# Mutational analysis of a minibinder against a sigma-70 region 3 domain protein

The target was an RNA polymerase sigma-70 region 3 domain-containing protein from Polyangiaceae. Its binding site spanned several helices and neighboring loops, mixing nonpolar patches with acidic and basic side chains.

Target sequence: MRPVIDDIFQELLTRHQPTGRVDLNDIAEVVGRRPVSYEDVEHLIDRLEAAGLRVAEPLESGDVEVLRAVLASARRLTSELGRRPTVGEIALASGHAPHTVRRALEQAGRAMPC

Starting sequence of the 86-residue, four-helix binder: PQLNQILFDAAEKYGGSDALANFALEAMLQARLMVREGYASKEEAKENALRFFQPMWEYHEYYVGSRARPAYDRLYELLKEEVDKL

Computed backbone of the complex, before any changes:
Amino acid sequence: MRPVIDDIFQELLTRHQPTGRVDLNDIAEVVGRRPVSYEDVEHLIDRLEAAGLRVAEPLESGDVEVLRAVLASARRLTSELGRRPTVGEIALASGHAPHTVRRALEQAGRAMPC
Amino acid sequence: PQLNQILFDAAEKYGGSDALANFALEAMLQARLMVREGYASKEEAKENALRFFQPMWEYHEYYVGSRARPAYDRLYELLKEEVDKL
Repeated sequence: MRPVIDDIFQELLTRHQPTGRVDLNDIAEVVGRRPVSYEDVEHLIDRLEAAGLRVAEPLESGDVEVLRAVLASARRLTSELGRRPTVGEIALASGHAPHTVRRALEQAGRAMPC
Repeated sequence: PQLNQILFDAAEKYGGSDALANFALEAMLQARLMVREGYASKEEAKENALRFFQPMWEYHEYYVGSRARPAYDRLYELLKEEVDKL
């Protein structure tokens, strides 16, 4: 296939072979601005699975609702406190476990790399 | 131009970040995988993509304030156009 897809595949394989897992955030981040089609990405995922990596399943509707609740609480607390709330503060406000809050913030935190 | 390039160019033009464009790209990839793997109809996948992207605007605003709103609005419209092509 095209060299750009081979490059992306090798990067993902190298990064994720020790864990055996690749999620959609990882794929989107490595793809970045490089010129790919949807078919290229689907072939990439097929190659990753053929190489033995597990590509994470898409988020279910319930997972999206949890993410929304966590982010809404974080935004509200930031406004009230005038500072970034802690994971514990968000957990208390949202009613979700701290590990759930941390995961949601990690998924969203890639939107603000610096 | 490919979708990912269009998303990143729009984010740059309207004061957003590469990370916001990346979340829009992730939403579209999730929608396509849902359809390909049989988890959802095209209509369900479209709704999921838009619902996935909407919280990213709330989180992005948390870090940068309202300044990125034009980028979010443009990326949201681009995402809507692309999911209609599923």

All structures and effects on binding described here were computed, and none was tested experimentally.

In the starting model, binder helix 1 lay along the target loop around Arg33, helix 2 crossed target Leu24, Ala28 and Tyr38, and helix 3 met target Arg68, Leu71 and Ala108. Each round mutated the parent sequence, meaning the best binder up to that point, and was compared with it. Mutations were carried forward only where stated.

## 1. Position 34

Mutating methionine 34 to aspartate made predicted binding no different. In helix 2, Met34 had rested against target Pro58, whereas aspartate only grazed Pro58 and Leu59. Binder Gln30 also lost its contact with Pro58 and its hydrogen bond to the Leu59 backbone. The contacts did not explain why these losses were tolerated.

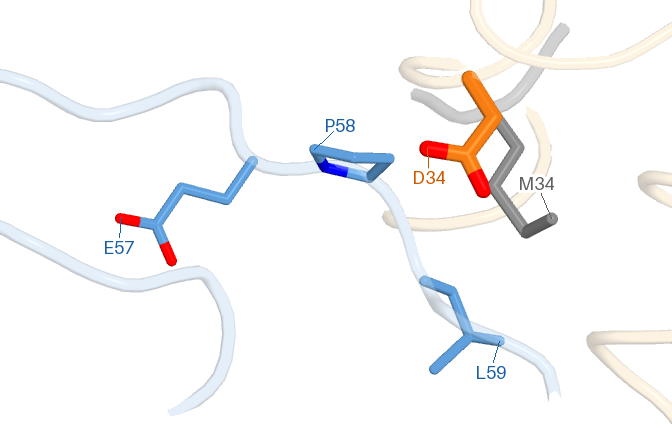
Methionine 34 (gray) to aspartate (orange), with target Glu57, Pro58 and Leu59 in blue. In every panel, a dashed line is a polar contact in that particular model; some don't hold up in repeat predictions, and the text doesn't count them.

## 2. Position 25

Bearing the leucine 25 to arginine mutation, the binder was predicted to bind less strongly. Leu25, in helix 2, had covered target Ala28, and the variant could not be placed reliably. A charged group was probably a poor match for this nonpolar surface.

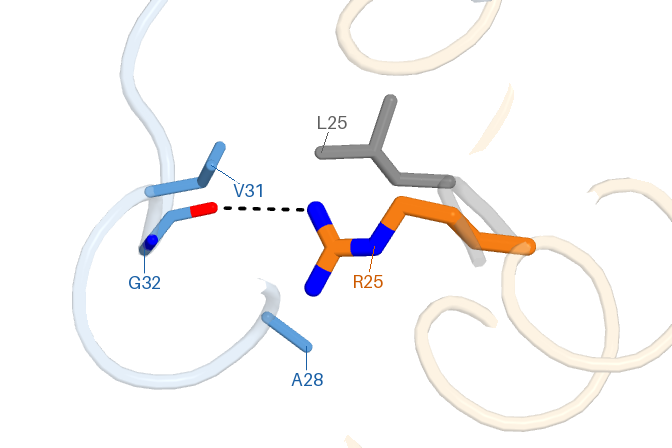
Leucine 25 to arginine, beside target Ala28, Val31 and Gly32.

## 3. Position 29

Binding was modeled for leucine 29 to valine, which weakened it. Leu29 had reached from helix 2 to target Val41, but the variant gave no dependable binding arrangement. Valine is shorter and less favorable in helices, and either property may have contributed.

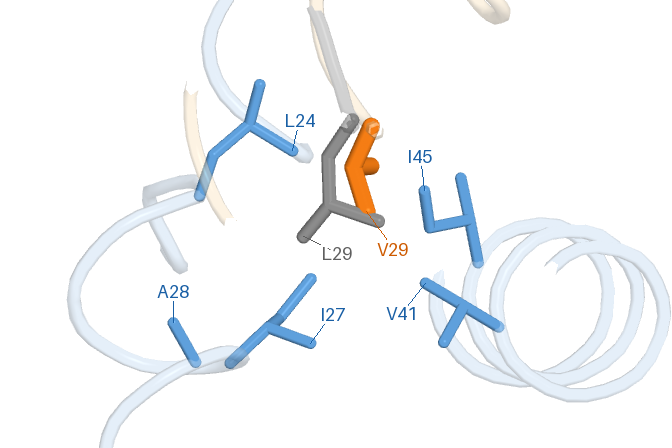
Leucine 29 to valine, with target Leu24, Ala28, Val41 and Ile45.

## 4. Position 25

With leucine 25 changed to tyrosine, predicted affinity improved. Tyrosine kept the contact with target Ala28 and extended to Val31, while binder Tyr62 gained a hydrogen bond to target Thr78. An uncharged ring plausibly covered the nonpolar patch more fully than leucine, without the cost of burying arginine's charge. This variant became the parent sequence.

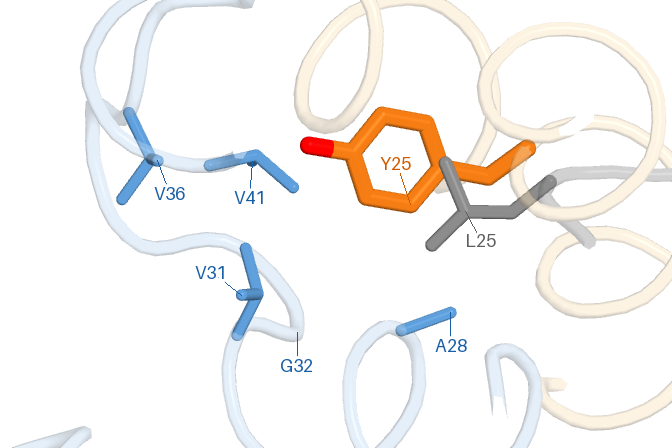
Leucine 25 to tyrosine, near target Ala28, Val31, Val36 and Val41.

## 5. Position 55

Changing proline 55 to alanine made predicted binding stronger. Pro55, in helix 3, had touched target Leu67 and Arg68, and alanine retained only Arg68. Among several shifts elsewhere, binder Asn48 gained a hydrogen bond to the target Leu59 backbone.

Proline lacks the amide hydrogen needed for regular helical bonding, so the benefit may have come from a better-formed helix. Ala55 joined Tyr25 in the parent sequence.

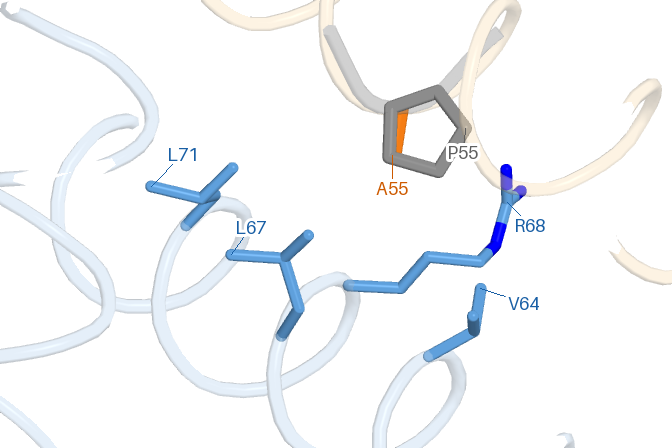
Proline 55 to alanine, facing target Val64, Leu67, Arg68 and Leu71.

## 6. Positions 2, 19 and 56

Carrying glutamine 2 to lysine, alanine 19 to isoleucine and methionine 56 to threonine, the binder was predicted to bind less strongly. Near the amino terminus, Lys2 kept target Pro35 and Val36 but lost Ser37. In helix 2, Ile19 added target Pro113 to an existing Ala111 contact. In helix 3, Thr56 gave up methionine's packing against target Leu67 and Ala108. That loss was a plausible cause, although this round could not separate the mutations.

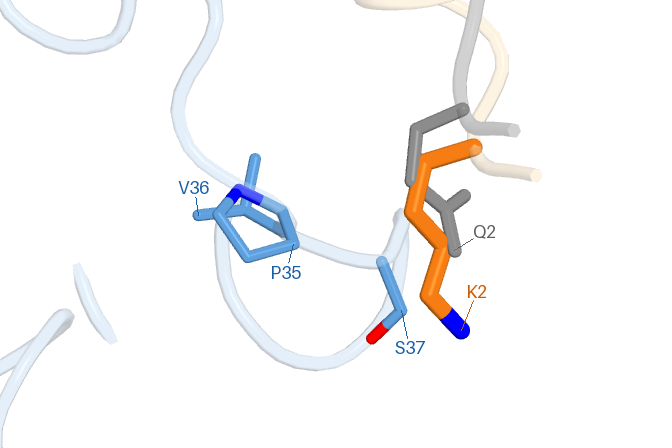
Glutamine 2 to lysine, alongside target Pro35, Val36 and Ser37.

## 7. Position 59

Binding was computed for tyrosine 59 to isoleucine, which neither helped nor hurt. From helix 3, Tyr59 had contacted target Leu71, Leu105, Ala108 and Met112. Isoleucine kept Leu71 and Ala108 and picked up Leu67, suggesting that this nonpolar surface could accept either an aromatic or an aliphatic side chain.

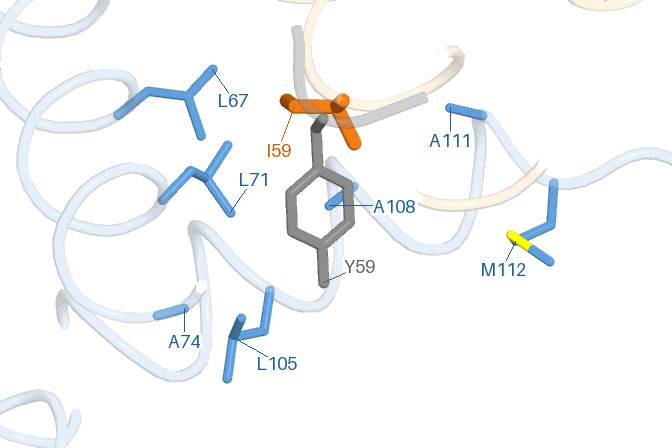
Tyrosine 59 to isoleucine, among target Leu67, Leu71, Leu105, Ala108 and Met112.

## 8. Position 58

After mutation of glutamate 58 to arginine, predicted affinity fell sharply. Glu58, in helix 3, had formed a salt bridge with target Arg68. Arginine removed it and placed a positive charge near target Arg75, while binder Gln30, Asn48 and Phe52 lost interactions with target Leu59. Replacing attraction with repulsion on this basic helix probably disturbed the wider interface.

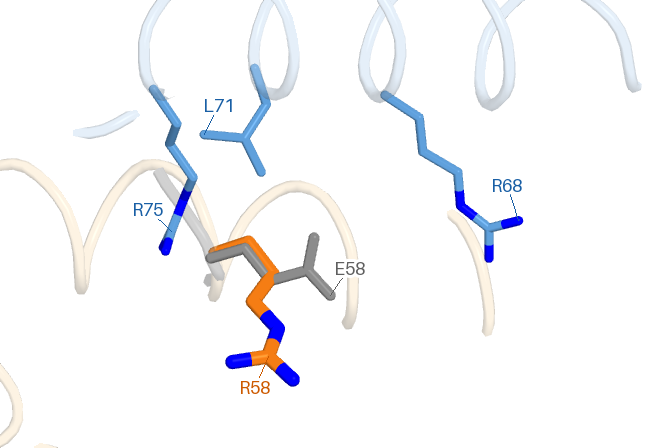
Glutamate 58 to arginine, opposite target Arg68, Leu71 and Arg75.

## 9. Position 30

Mutating glutamine 30 to isoleucine made predicted binding much weaker. Gln30, in helix 2, had lain against target Leu24 and Pro58 and hydrogen-bonded to the Leu59 backbone. Isoleucine touched all these residues, but its side chain could not supply the bond. Leaving a polar backbone group unpartnered may have been costly, as may the lost contacts of binder Asn22, Phe23 and Met56.

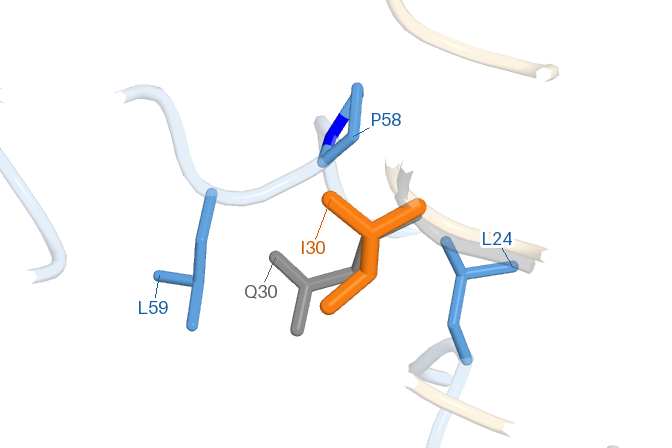
Glutamine 30 to isoleucine, with target Leu24, Pro58 and Leu59.

## 10. Positions 4, 22 and 28

Bearing asparagine 4 to glutamate, asparagine 22 to isoleucine and methionine 28 to phenylalanine, the binder was predicted to bind far less strongly. In the parent, Asn4 in helix 1 had hydrogen-bonded to the target backbone at Gly32 and Arg34. In helix 2, Asn22 had bonded to the target Glu29 backbone, and Met28 had touched target Tyr38. The variant's placement was uncertain. Lost hydrogen bonds or crowding by the new ring were possible causes, but no single mutation could be blamed.

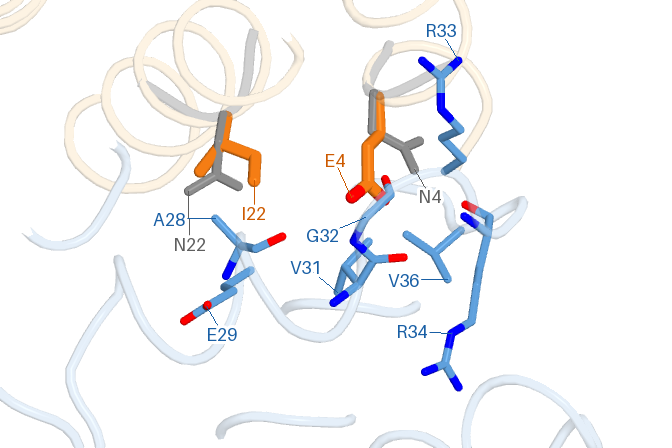
Asparagine 22 to isoleucine and asparagine 4 to glutamate, overlaid on the parent's pose near target Glu29, Gly32 and Arg34.

## 11. Positions 29, 36 and 58

Binding was modeled for leucine 29 to arginine, arginine 36 to methionine and glutamate 58 to lysine, which together hurt it severely. No reliable complex emerged. In the parent, Leu29 had contacted target Val41, while Arg36 in helix 2 and Glu58 had formed salt bridges with target Asp46 and Arg68, respectively. Each replacement appeared chemically mismatched to its site, although their separate effects were unresolved.

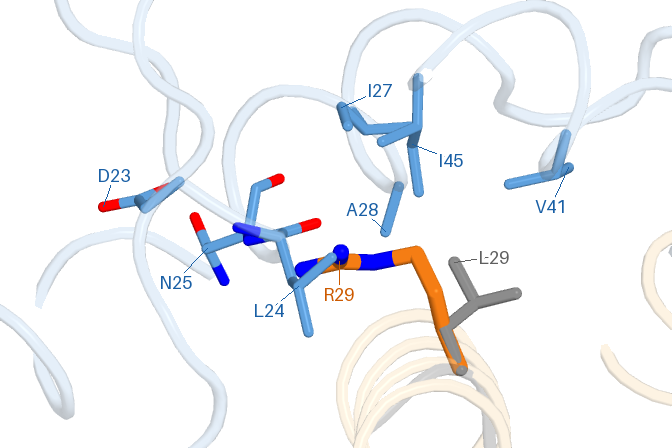
Leucine 29 to arginine, superimposed on the parent's pose with target Leu24, Ala28, Val41 and Ile45.

## 12. Positions 12, 33 and 54

With glutamate 12 to glutamine, leucine 33 to methionine and glutamine 54 to tryptophan, predicted affinity was maintained. Position 12, in helix 1, lost its salt bridge to target Arg33. In helix 2, Met33 kept target Leu24 and Ile45 and added Pro58. In helix 3, Trp54 lay against target Arg68, which glutamine had scarcely reached. The effects may have been individually small or may have canceled.

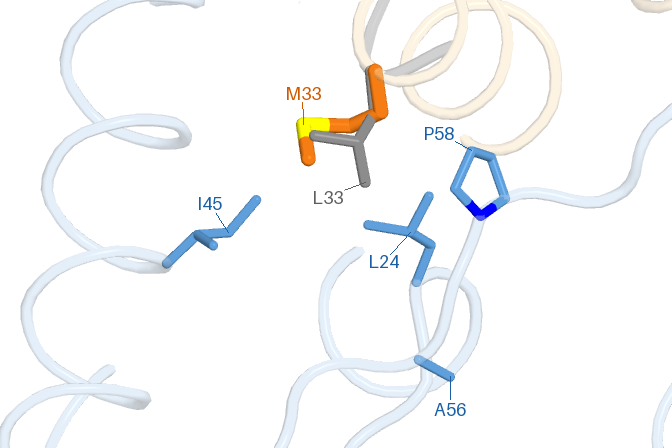
Leucine 33 to methionine, near target Leu24, Ile45, Ala56 and Pro58.

## 13. Position 56

Changing methionine 56 to serine made predicted binding weaker. Methionine had spanned target Leu67 and Ala108, whereas serine made no persistent contact. Threonine had lost the same packing in round 6, and this isolated mutation supported the inference that a short polar side chain could not fill the space.

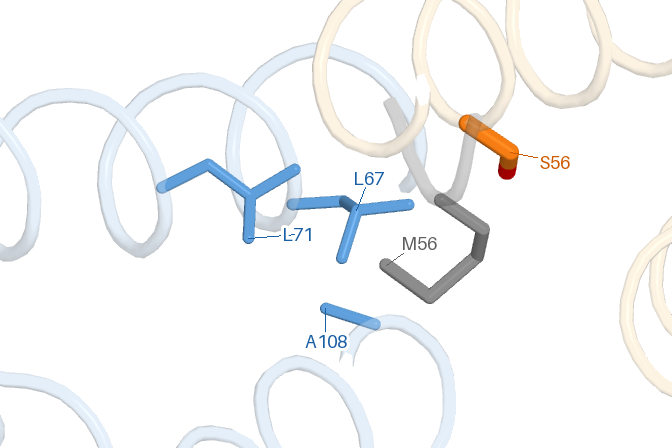
Methionine 56 to serine, with target Leu67, Leu71 and Ala108.

## 14. Position 22

Carrying asparagine 22 to serine, the binder was predicted to bind about as strongly as its parent. Serine stayed against target Ala28 but lost the hydrogen bond to the Glu29 backbone. Either that bond mattered little, or new contacts from binder Asn4 to target Val31 and from the binder Phe8 backbone to target Arg33 compensated.

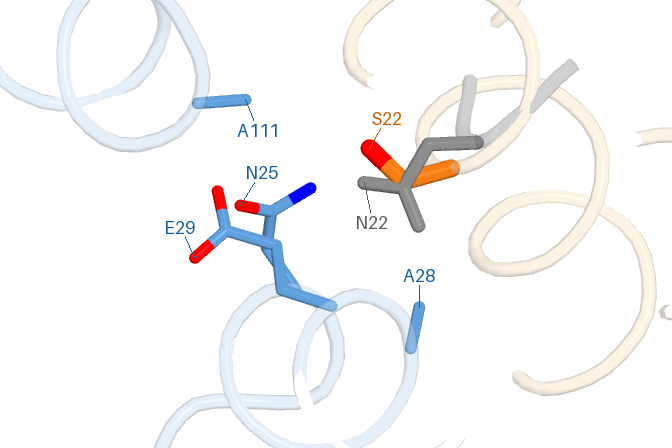
Asparagine 22 to serine, beside target Asn25, Ala28, Glu29 and Ala111.

## 15. Positions 2, 9 and 23

Binding was computed for glutamine 2 to glutamate, aspartate 9 to glutamate and phenylalanine 23 to asparagine, which together left it essentially unchanged. Glu2 preserved the contacts with target Pro35, Val36 and Ser37, while position 9 in helix 1 lost its salt bridge to target Arg33. In helix 2, Phe23 had covered target Ala108 and Ala111, whereas asparagine only brushed Ala111 and Met112. Neither the bridge nor the ring seemed essential in this combination.

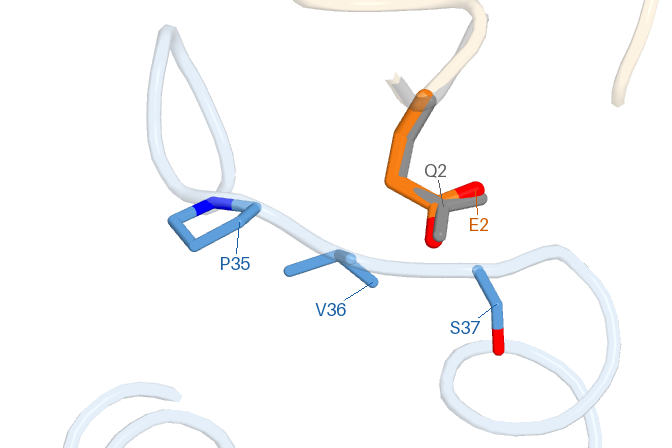
Glutamine 2 to glutamate, alongside target Pro35, Val36 and Ser37.

## 16. Positions 3, 23 and 37

With leucine 3 to phenylalanine, phenylalanine 23 to asparagine and glutamate 37 to arginine, predicted affinity improved greatly. Phe3, in helix 1, contacted target Tyr38 as leucine had, and position 23 exchanged target Ala108 and Ala111 for Met112. In helix 2, Glu37 had lacked a stable partner, whereas arginine formed a salt bridge with target Glu49.

A positive charge plausibly suited this acidic stretch, and phenylalanine may have fitted Tyr38 better, but neither mutation was tested alone. All three entered the parent sequence.

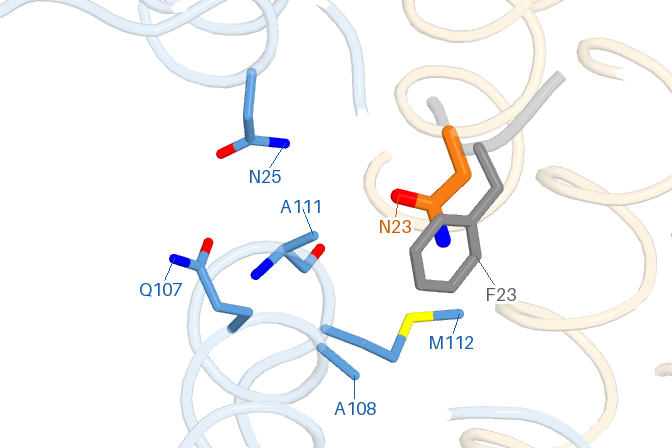
Phenylalanine 23 to asparagine, near target Ala108, Ala111 and Met112.

## 17. Position 39

Mutating tyrosine 39 to asparagine made no appreciable difference to predicted binding. In the loop after helix 2, packing against target Glu57 and Pro58 gave way to a hydrogen bond with Glu57. Binder Arg37 gained a salt bridge to that glutamate, while binder Asp9 lost its bridge to target Arg33. These exchanges apparently balanced.

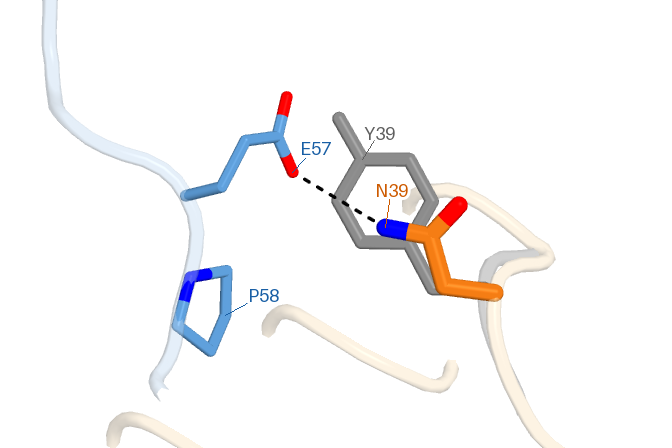
Tyrosine 39 to asparagine, with target Glu57 and Pro58.

## 18. Position 54

Bearing glutamine 54 to glutamate, the binder was predicted to bind with unchanged strength. A marginal contact with target Arg68 became a salt bridge. It may have added little because binder Glu58 already paired with that arginine.

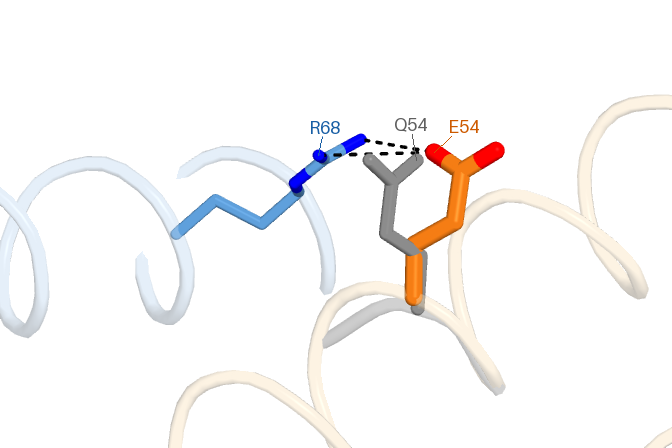
Glutamine 54 to glutamate, facing target Arg68.

## Best design and interface preferences

The best design came from round 16 and was predicted to bind far more strongly than the starting binder. It carried leucine 3 to phenylalanine, phenylalanine 23 to asparagine, leucine 25 to tyrosine, glutamate 37 to arginine and proline 55 to alanine.

Final sequence: PQFNQILFDAAEKYGGSDALANNAYEAMLQARLMVRRGYASKEEAKENALRFFQAMWEYHEYYVGSRARPAYDRLYELLKEEVDKL

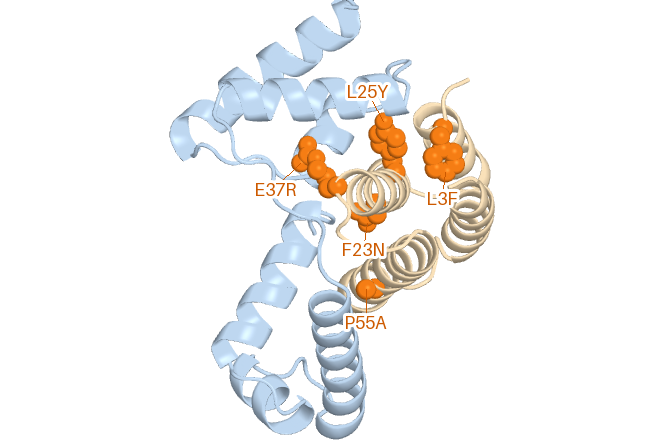
The final complex, with the target in pale blue, the binder in pale orange and side chains differing from the start as orange spheres.

The predictions favored substantial uncharged side chains on the target's nonpolar patches: binder Tyr25 against target Ala28 and Val31, Leu29 against Val41, and Met56 against Ala108. They also favored glutamine at binder position 30, within hydrogen-bonding reach of the target Leu59 backbone, and alanine over proline at 55.

The preferred charge depended on location. Binder Glu58 suited the basic surface around target Arg68 and Arg75. Binder Arg32, Arg36 and Arg37 complemented target Glu42, Asp46 and Glu49, although their individual contributions were not isolated. Binder positions 22, 34, 39, 54 and 59 each tolerated a single mutation, and an additional salt bridge did not guarantee stronger predicted binding.

The predictions argued against arginine at binder positions 25 and 58, shortening Leu29 to valine, replacing the Gln30 amide with isoleucine, and placing a small polar residue at 56.